# Substitutions in a nanobody against a macro domain protein

The target is a macro domain-containing protein from a marine sediment metagenome.

Target sequence: MREVKGNIWDFYDRGGWITIPTNGSTRNDGKAVMGRGLALQANQRFKGFAGGLGHFLKDHGNVSHVNYIYRAITFPVKHHWMDIADINLIEVSALTLPGILDRVELKEIYMVRVGCGNGKLDWKDVKPILEKYLDDRFIIVDKKGEEK

Starting nanobody, numbered sequentially: QVQLQESGGGLVQPGGSLRLSCAASGFTLSIDIVGWFRQAPGKEREFVAASYPRRGTTNYADSVKGRFTISTDNAKNTVYLQMNSLNSGDTAVYYCAAIRFRPVSPTSLGLAIYWGQGTQVTVSS

Folding the sequences together gives this model.
Amino acid sequence: MREVKGNIWDFYDRGGWITIPTNGSTRNDGKAVMGRGLALQANQRFKGFAGGLGHFLKDHGNVSHVNYIYRAITFPVKHHWMDIADINLIEVSALTLPGILDRVELKEIYMVRVGCGNGKLDWKDVKPILEKYLDDRFIIVDKKGEEK
Amino acid sequence: QVQLQESGGGLVQPGGSLRLSCAASGFTLSIDIVGWFRQAPGKEREFVAASYPRRGTTNYADSVKGRFTISTDNAKNTVYLQMNSLNSGDTAVYYCAAIRFRPVSPTSLGLAIYWGQGTQVTVSS
């Protein structure tokens, strides 16, 4: 697992794949709740993303979804949008992610410090968990001035 | 229909060994991840071991690393967990899991997890 500083969207705009931290909640209209942080930014950029994710969550539960159109893989960090991030859910998401990259034959993917912004977790607690499962295909993007 | 059946659980003394087996049926395609999880009374289900068949790699929970070994026999569609140097903290129901990413649409994949029924392992003197 590698770490870099920068804006994850700069890596994305150059053709990179990204993960999007997500929760398991849907709105009354069936759309996924994507109201904050990178999830909000992704929903603003990606037409129909919350609708597609909401349908997926209803049928498959709070698990990872791969979107080839937007080069995005969802990374569940919360059970509900109101919760703090769940470290056990992050571990399950992290342990499955190498198999996802193996299946889609990705050589690299960019991630934020999952669960540490609006999720309220400390990176010192999350990083060791990610390092157990994530190899050097995984690049953590630490945005200067957004570390918390 | 996809089915997983665990066997090999039982009562064992501290320091002893057990080998769990998980027979898989109903799979027509390769599995992306195979693994073992466990659940002690009053606790959440926790990760134990995983195998990633495409790359041939494995991962283990810190609490079992060096004591447990996951392996597979593709000819028998069976996943094994060799458990050595068992202690009281290993007492739990052990679940086999098979994980696939399946097409959801022409442009997306989704995770599907298939669970076994569980087999009890009890470590007591």
């Amino acid at each position: 697992m590698r770490e870099v500083k920068g804006n994850i969207w700069d890596f994305y705009d150059r053709g990179g794949w990204i993960t999007i931290p997500t929760n398991g909640s849907t709105r009354n209209d069936g759309k996924a709740v994507m109201g904050r942080g990178l999830a909000l930014q992704a929903n603003q950029r990606f037409k129909g993303f919350a609708g597609g994710l909401g349908h997926f969550l209803k049928d498959h539960g709070n698990v990872s979804h791969v979107n080839y159109i937007y080069r995005a893989i969802t990374f569940p960090v919360k059970h509900h949008w109101m919760d703090i991030a769940d470290i056990n859910l992050i571990e399950v998401s992290a342990l499955t992610l190498p198999g996802i990259l193996d299946r889609v034959e990705l050589k690299e993917i960019y991630m934020v410090r999952v669960g540490c912004g609006n999720g309220k977790l400390d990176w010192k607690d999350v990083k060791p968990i990610l390092e157990k499962y994530l190899d050097d295909r995984f690049i953590i993007v630490d945005k200067k001035g957004e570390e918390k | 229909q996809v089915q997983l059946q665990e066997s090999g659980g039982g009562l064992v003394q501290p320091g002893g060994s057990l080998r769990l087996s998980c027979a898989a049926s109903g799979f027509t395609l390769s599995i992306d991840i195979v693994g073992w999880f466990r659940q002690a009374p009053g606790k959440e289900r926790e990760f134990v071991a995983a195998s990633y068949p495409r790359r041939g790699t494995t991962n283990y929970a810190d609490s079992v690393k060096g004591r447990f070994t996951i392996s597979t026999d593709n000819a028998k569609n069976t996943v094994y967990l060799q458990m050595n140097s068992l202690n009281s903290g290993d007492t739990a129901v052990y679940y086999c899991a098979a994980i696939r990413f399946r097409p959801v649409s022409p442009t997306s994949l989704g995770l599907a997890i298939y669970w076994g029924q569980g087999t009890q392992v009890t470590v007591s003197s």

All structures and binding outcomes here are computed predictions, not experimental measurements.

## Ser108 to Asn

Problem: In the binder's CDR3, Ser108 hydrogen-bonds to target His65. What does Asn do?

Solution: Predicted binding is unchanged, so the starting design remains the parent. Asn keeps that bond and adds one to target Val66's backbone, but polar contacts lost elsewhere, including binder Leu111's backbone bond, may offset this.

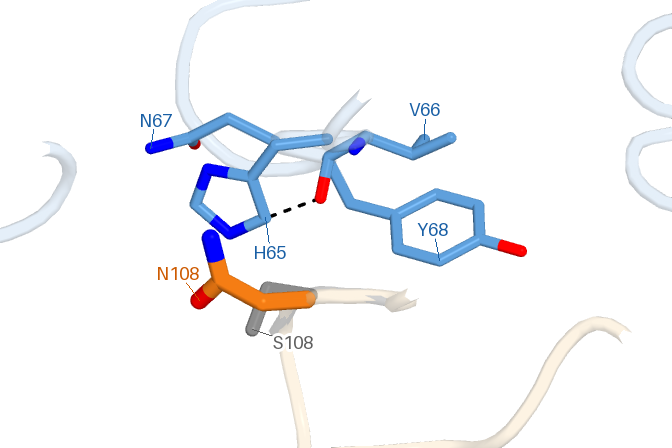
Ser108 (gray) to Asn (orange), with target His65 and Val66 (blue). Here and below, any dashes link polar atoms that lie close in one sampled model; the text counts only contacts that most of the models share.

## Val104 to Ile, Leu109 to Ile

Problem: CDR3 Val104 touches target Phe56, and Leu109 meets target Val66 and Tyr68. What if both become Ile?

Solution: The pair is predicted to be tolerated, and the parent stays. Ile104 also reaches target His60, while Ile109 preserves the old contacts, as suits a conservative substitution.

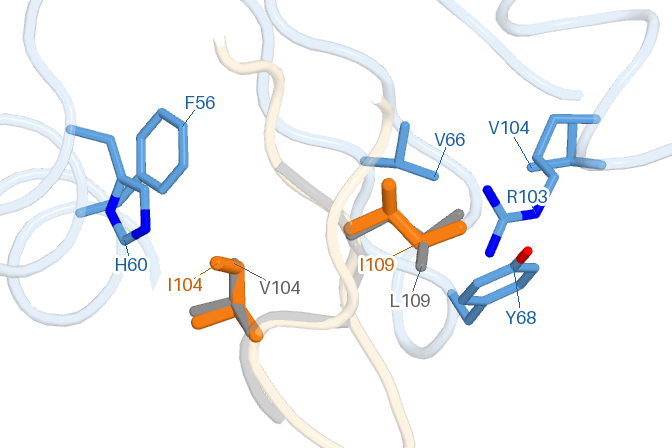
Binder Val104 and Leu109 to Ile, with target Phe56, His60, Val66 and Tyr68.

## Ser30 to Asn, Ser108 to Thr

Problem: CDR1 Ser30 has no stable partner, and Ser108 bonds to target His65. How do Asn30 and Thr108 fare?

Solution: Predicted binding is improved, and this variant becomes the parent. Asn30 makes no lasting contact, while Thr108 loses the hydrogen bond but rests against target His65 and Asn67. Its methyl group may suit this strand, though neither substitution is tested alone.

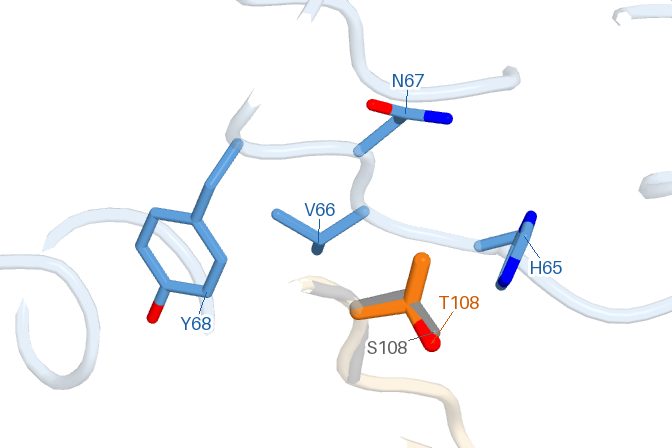
Ser108 to Thr, with target His65 and Asn67.

## Asp32 to Phe

Problem: In this parent, CDR1 Asp32 has no persistent target contact. What happens with Phe?

Solution: The substitution is predicted to be advantageous and is carried forward. The ring lies against target Thr96 and Gly99, plausibly covering helix surface that glycine leaves open.

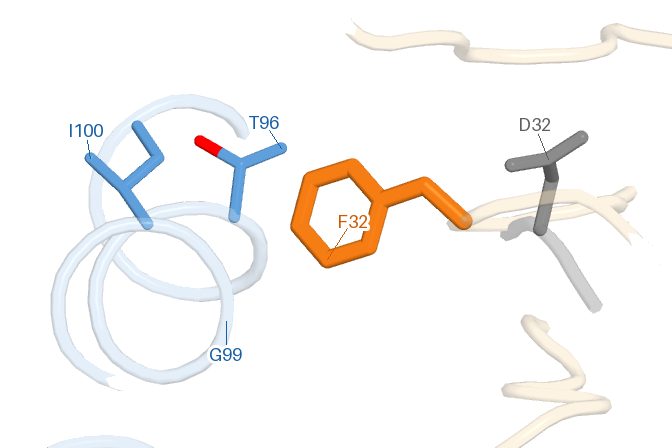
Asp32 to Phe, with target Thr96, Gly99 and Ile100.

## Pro103 to Glu

Problem: CDR3 Pro103 lacks a regular partner. Does Glu change anything?

Solution: Predicted binding is unchanged, and Pro stays. Glu forms a salt bridge with target Arg103, which perhaps only repays the cost of shedding water.

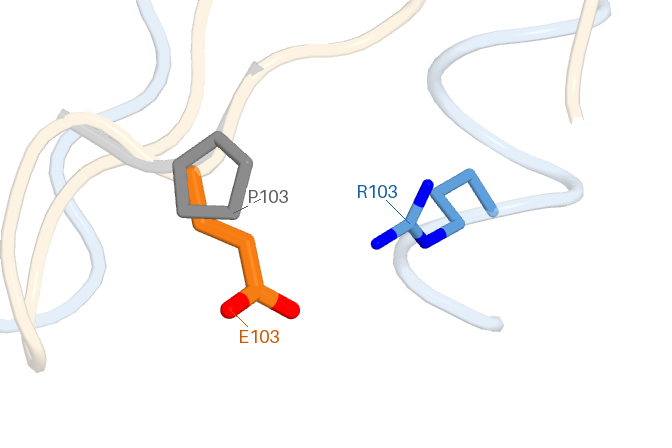
Binder Pro103 to Glu, with target Arg103.

## Tyr52 to Ser, Arg102 to Glu

Problem: CDR2 Tyr52 hydrogen-bonds to target Leu95's backbone, and CDR3 Arg102 leans on target His60. What follows from Ser52 and Glu102?

Solution: This variant is superior by the score and becomes the parent. Glu102 hydrogen-bonds to His60. Ser52 loses contact, while binder Ala50 and Asn59 close on Leu95. Either the new bond or the repacking could be responsible.

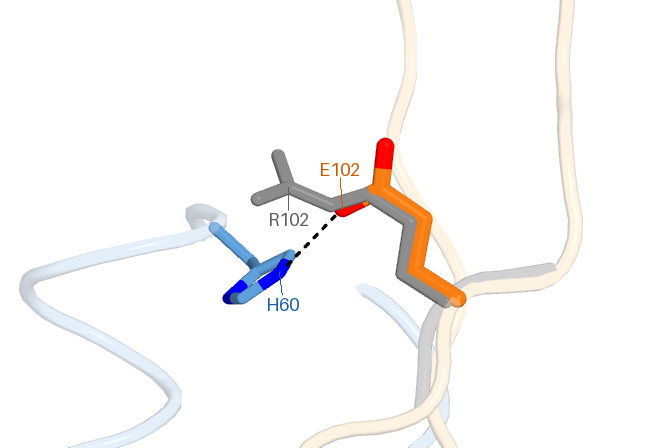
Arg102 to Glu, with target His60.

## Asn59 to Tyr, Leu111 to Phe

Problem: CDR2 Asn59 touches target Leu95 and Tyr133. CDR3 Leu111 sits among target Val63, Thr96 and Ile100, bonding backbone to backbone with Ser64. How do Tyr59 and Phe111 compare?

Solution: Predicted binding is reduced, so both are dropped. The rings keep the old neighbors, but Phe111 presses on Ser64 and loses the backbone bond. Crowding is plausible, though Tyr59 may contribute.

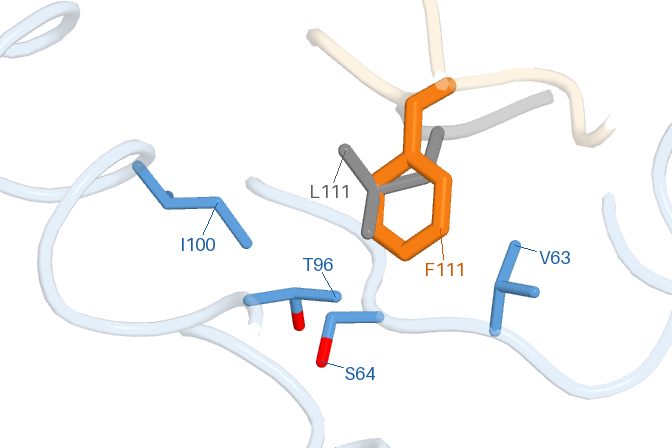
Leu111 to Phe, with target Val63, Ser64, Thr96 and Ile100.

## Leu109 to Ile

Problem: Binder Leu109 touches target Val66 and pairs with its backbone. What does Ile alone do?

Solution: It is predicted to be tolerated and is not adopted. Ile keeps both interactions and adds contact with target Tyr68, apparently of little value.

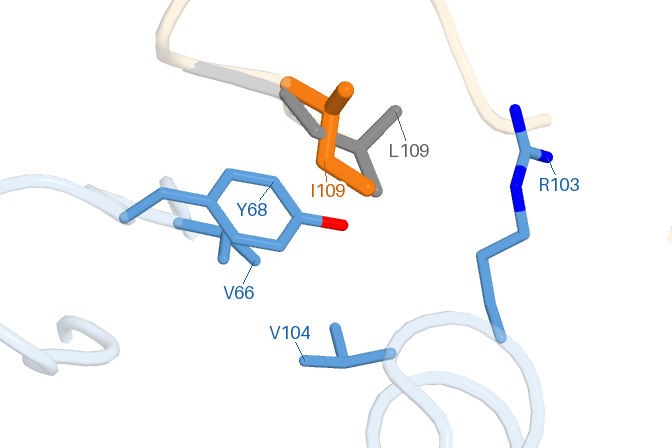
Leu109 to Ile, with target Val66 and Tyr68.

## Phe32 to Trp, Leu109 to Tyr

Problem: Binder Phe32 covers target Thr96 and Gly99, and Leu109 meets target Val66. What about Trp32 and Tyr109?

Solution: With predicted binding unchanged, the parent stands. Trp32 only grazes target Arg103, and Tyr109 shifts to target Tyr68 while keeping its backbone bond. New contacts elsewhere may compensate.

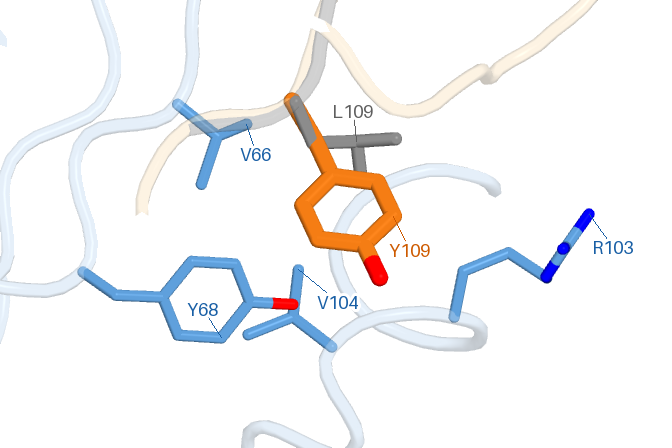
Leu109 to Tyr, with target Val66 and Tyr68.

## Leu109 to Lys, Ile113 to Val

Problem: CDR3 Leu109 and Ile113 touch target Val66 and Val63, respectively. How do Lys109 and Val113 perform?

Solution: The variant is level by the score and is not kept. Val113 merely brushes Val63. Lys109 lies against target Tyr68 and retains the backbone bond, suggesting that side-chain identity matters little here.

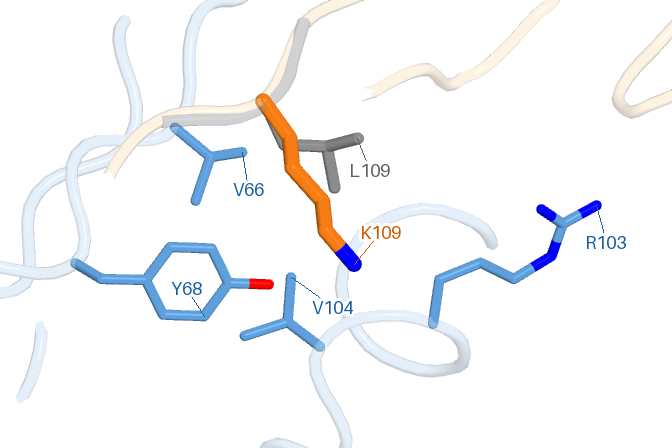
Leu109 to Lys, with target Val66 and Tyr68.

## Ile33 to Trp, Thr108 to His

Problem: CDR1 Ile33 contacts target Leu95 and Thr96, while Thr108 contacts target His65 and Asn67. What do Trp33 and His108 bring?

Solution: Predicted binding is greatly reduced, and the pair is discarded. The nanobody shifts position, and neither new residue holds a contact. Either may be too bulky for its site.

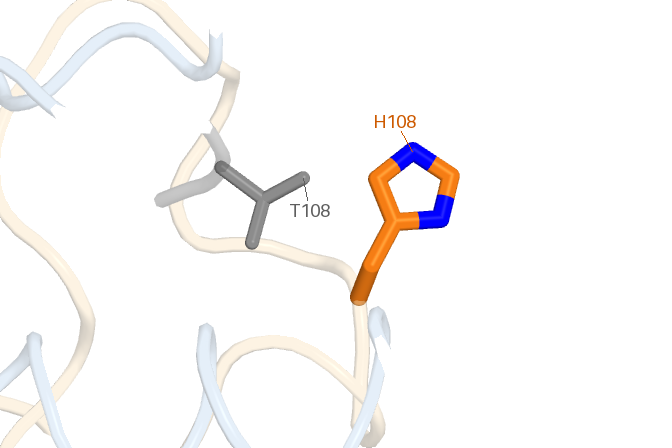
Thr108 to His, with the parent overlaid on the new pose and no target residue near enough to draw.

## Phe32 to Asp

Problem: Binder Phe32 rests on target Thr96 and Gly99. What if Asp returns?

Solution: The reversal is predicted to be tolerated, though Phe stays. Asp skims target Arg103, to which binder Phe101 gains a backbone hydrogen bond. Phe's earlier advantage may therefore depend on the surrounding sequence.

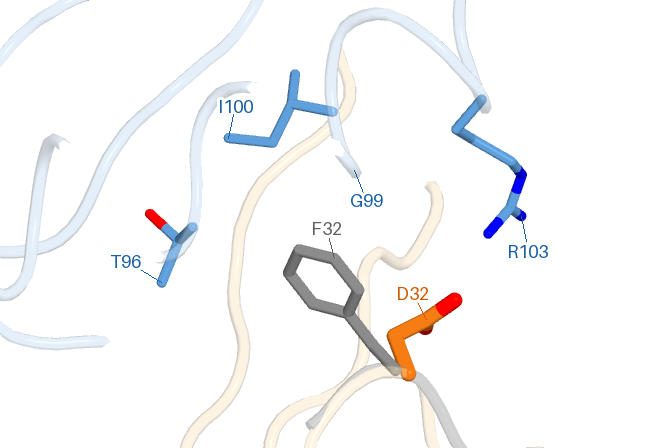
Phe32 to Asp, with target Thr96, Gly99 and Arg103.

## Ile99 to Val, Leu111 to Tyr

Problem: CDR3 Ile99 grazes target Thr96, and Leu111 contacts target Val63, Thr96 and Ile100. How do Val99 and Tyr111 fare?

Solution: They are far inferior by the score and are dropped. Val99 loses contact. Tyr111 hydrogen-bonds to Thr96 but pushes against target Ser64 without the backbone bond, again suggesting that a ring fits poorly.

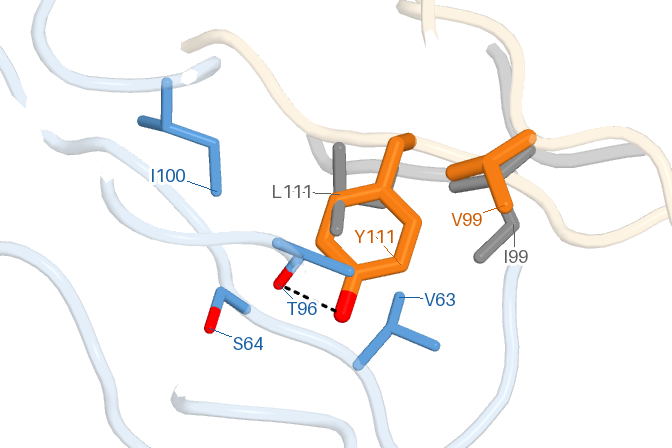
Ile99 to Val and Leu111 to Tyr, with target Val63, Ser64, Thr96 and Ile100.

## Phe32 to Val, Leu111 to Phe

Problem: Binder Phe32 and Leu111 both touch target Thr96 and its neighbors. What results from Val32 and Phe111?

Solution: The pair is predicted to be severely damaging, so the parent remains. Val32 has no stable contact, Phe111 again lacks the backbone bond, and binder Glu102 loses its bond to target His60. The two substitutions' effects cannot be separated.

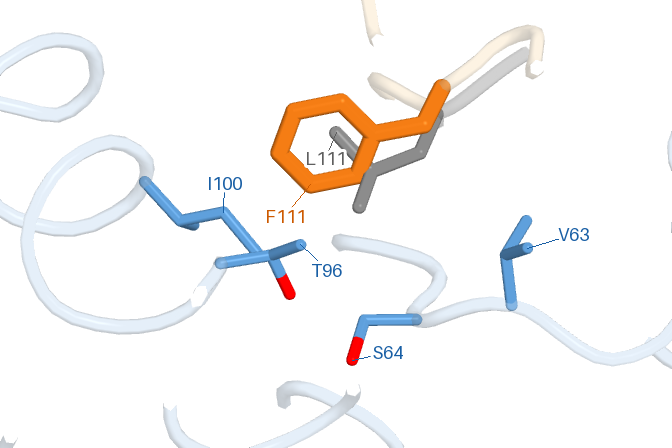
Leu111 to Phe, with target Val63, Ser64, Thr96 and Ile100.

## Leu111 to Asp

Problem: Binder Leu111 lies against target Val63, Thr96 and Ile100. What does Asp do there?

Solution: Predicted binding is sharply reduced, and Leu stays. Asp keeps the backbone bond and adds a hydrogen bond to Thr96, but loses Ile100. Burying a charge among largely nonpolar groups probably outweighs the gain.

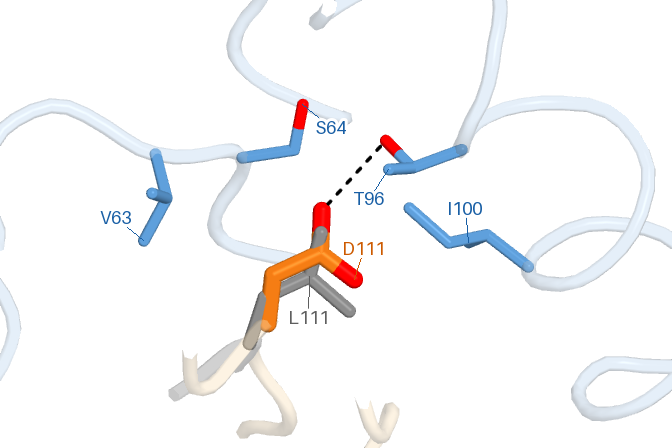
Leu111 to Asp, with target Val63, Ser64, Thr96 and Ile100.

## Arg55 to Gly, Thr107 to Glu

Problem: CDR2 Arg55 touches target Pro98 and forms a salt bridge with target Asp102, near Arg137. CDR3 Thr107 meets target Ile69 and Tyr68's backbone. What about Gly55 and Glu107?

Solution: This variant is predicted to be highly damaging and is set aside. Glu107 preserves the old contacts, whereas Gly55 keeps none. Losing Arg is the likelier cause, although it is not tested alone.

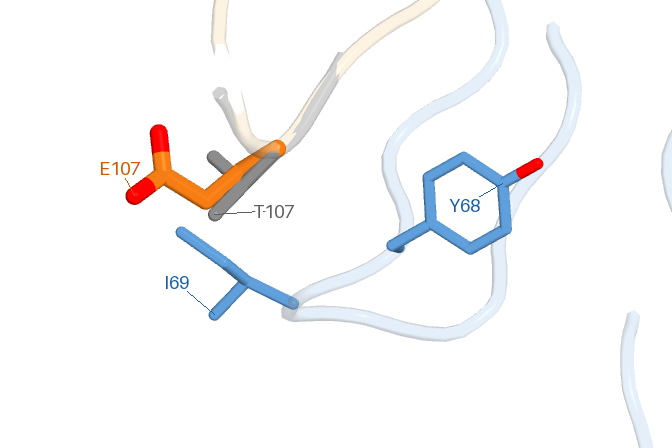
Thr107 to Glu, with target Tyr68 and Ile69.

## What this target wants

The best design combines Ser30 to Asn, Asp32 to Phe, Tyr52 to Ser, Arg102 to Glu and Ser108 to Thr. Its predicted binding is greatly improved over the start, and its interface is confidently modelled.

Final sequence: QVQLQESGGGLVQPGGSLRLSCAASGFTLNIFIVGWFRQAPGKEREFVAASSPRRGTTNYADSVKGRFTISTDNAKNTVYLQMNSLNSGDTAVYYCAAIRFEPVSPTTLGLAIYWGQGTQVTVSS

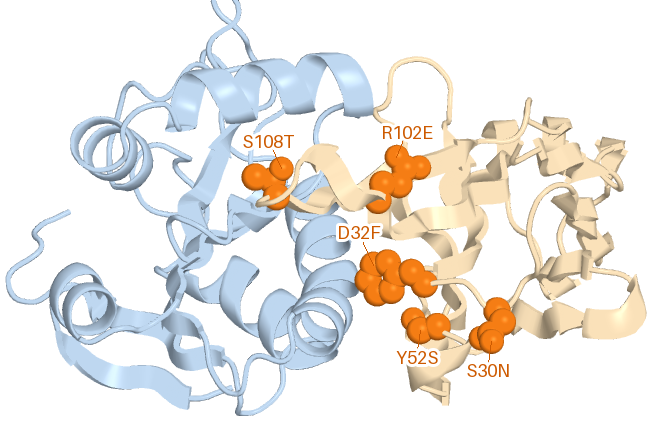
The final complex, with the target pale blue, the binder pale orange and substituted side chains as orange spheres.

The predictions favor a CDR3 whose backbone pairs with target Ser64, Val66 and Tyr68. Along it, binder position 111 appears to need a medium-sized nonpolar side chain such as Leu, whereas 109 accepts Ile, Tyr or Lys. Paired substitutions give more tentative support for compact Thr108, hydrogen-bonding Glu102, small Ser52, aliphatic Ile33, and Arg55 opposite target Asp102. Phe32 helps in only one of the two backgrounds tried.

The predictions disfavor Asp at 111, and variants that put a ring there, enlarge 33 and 108 together, or combine Gly55 with Glu107.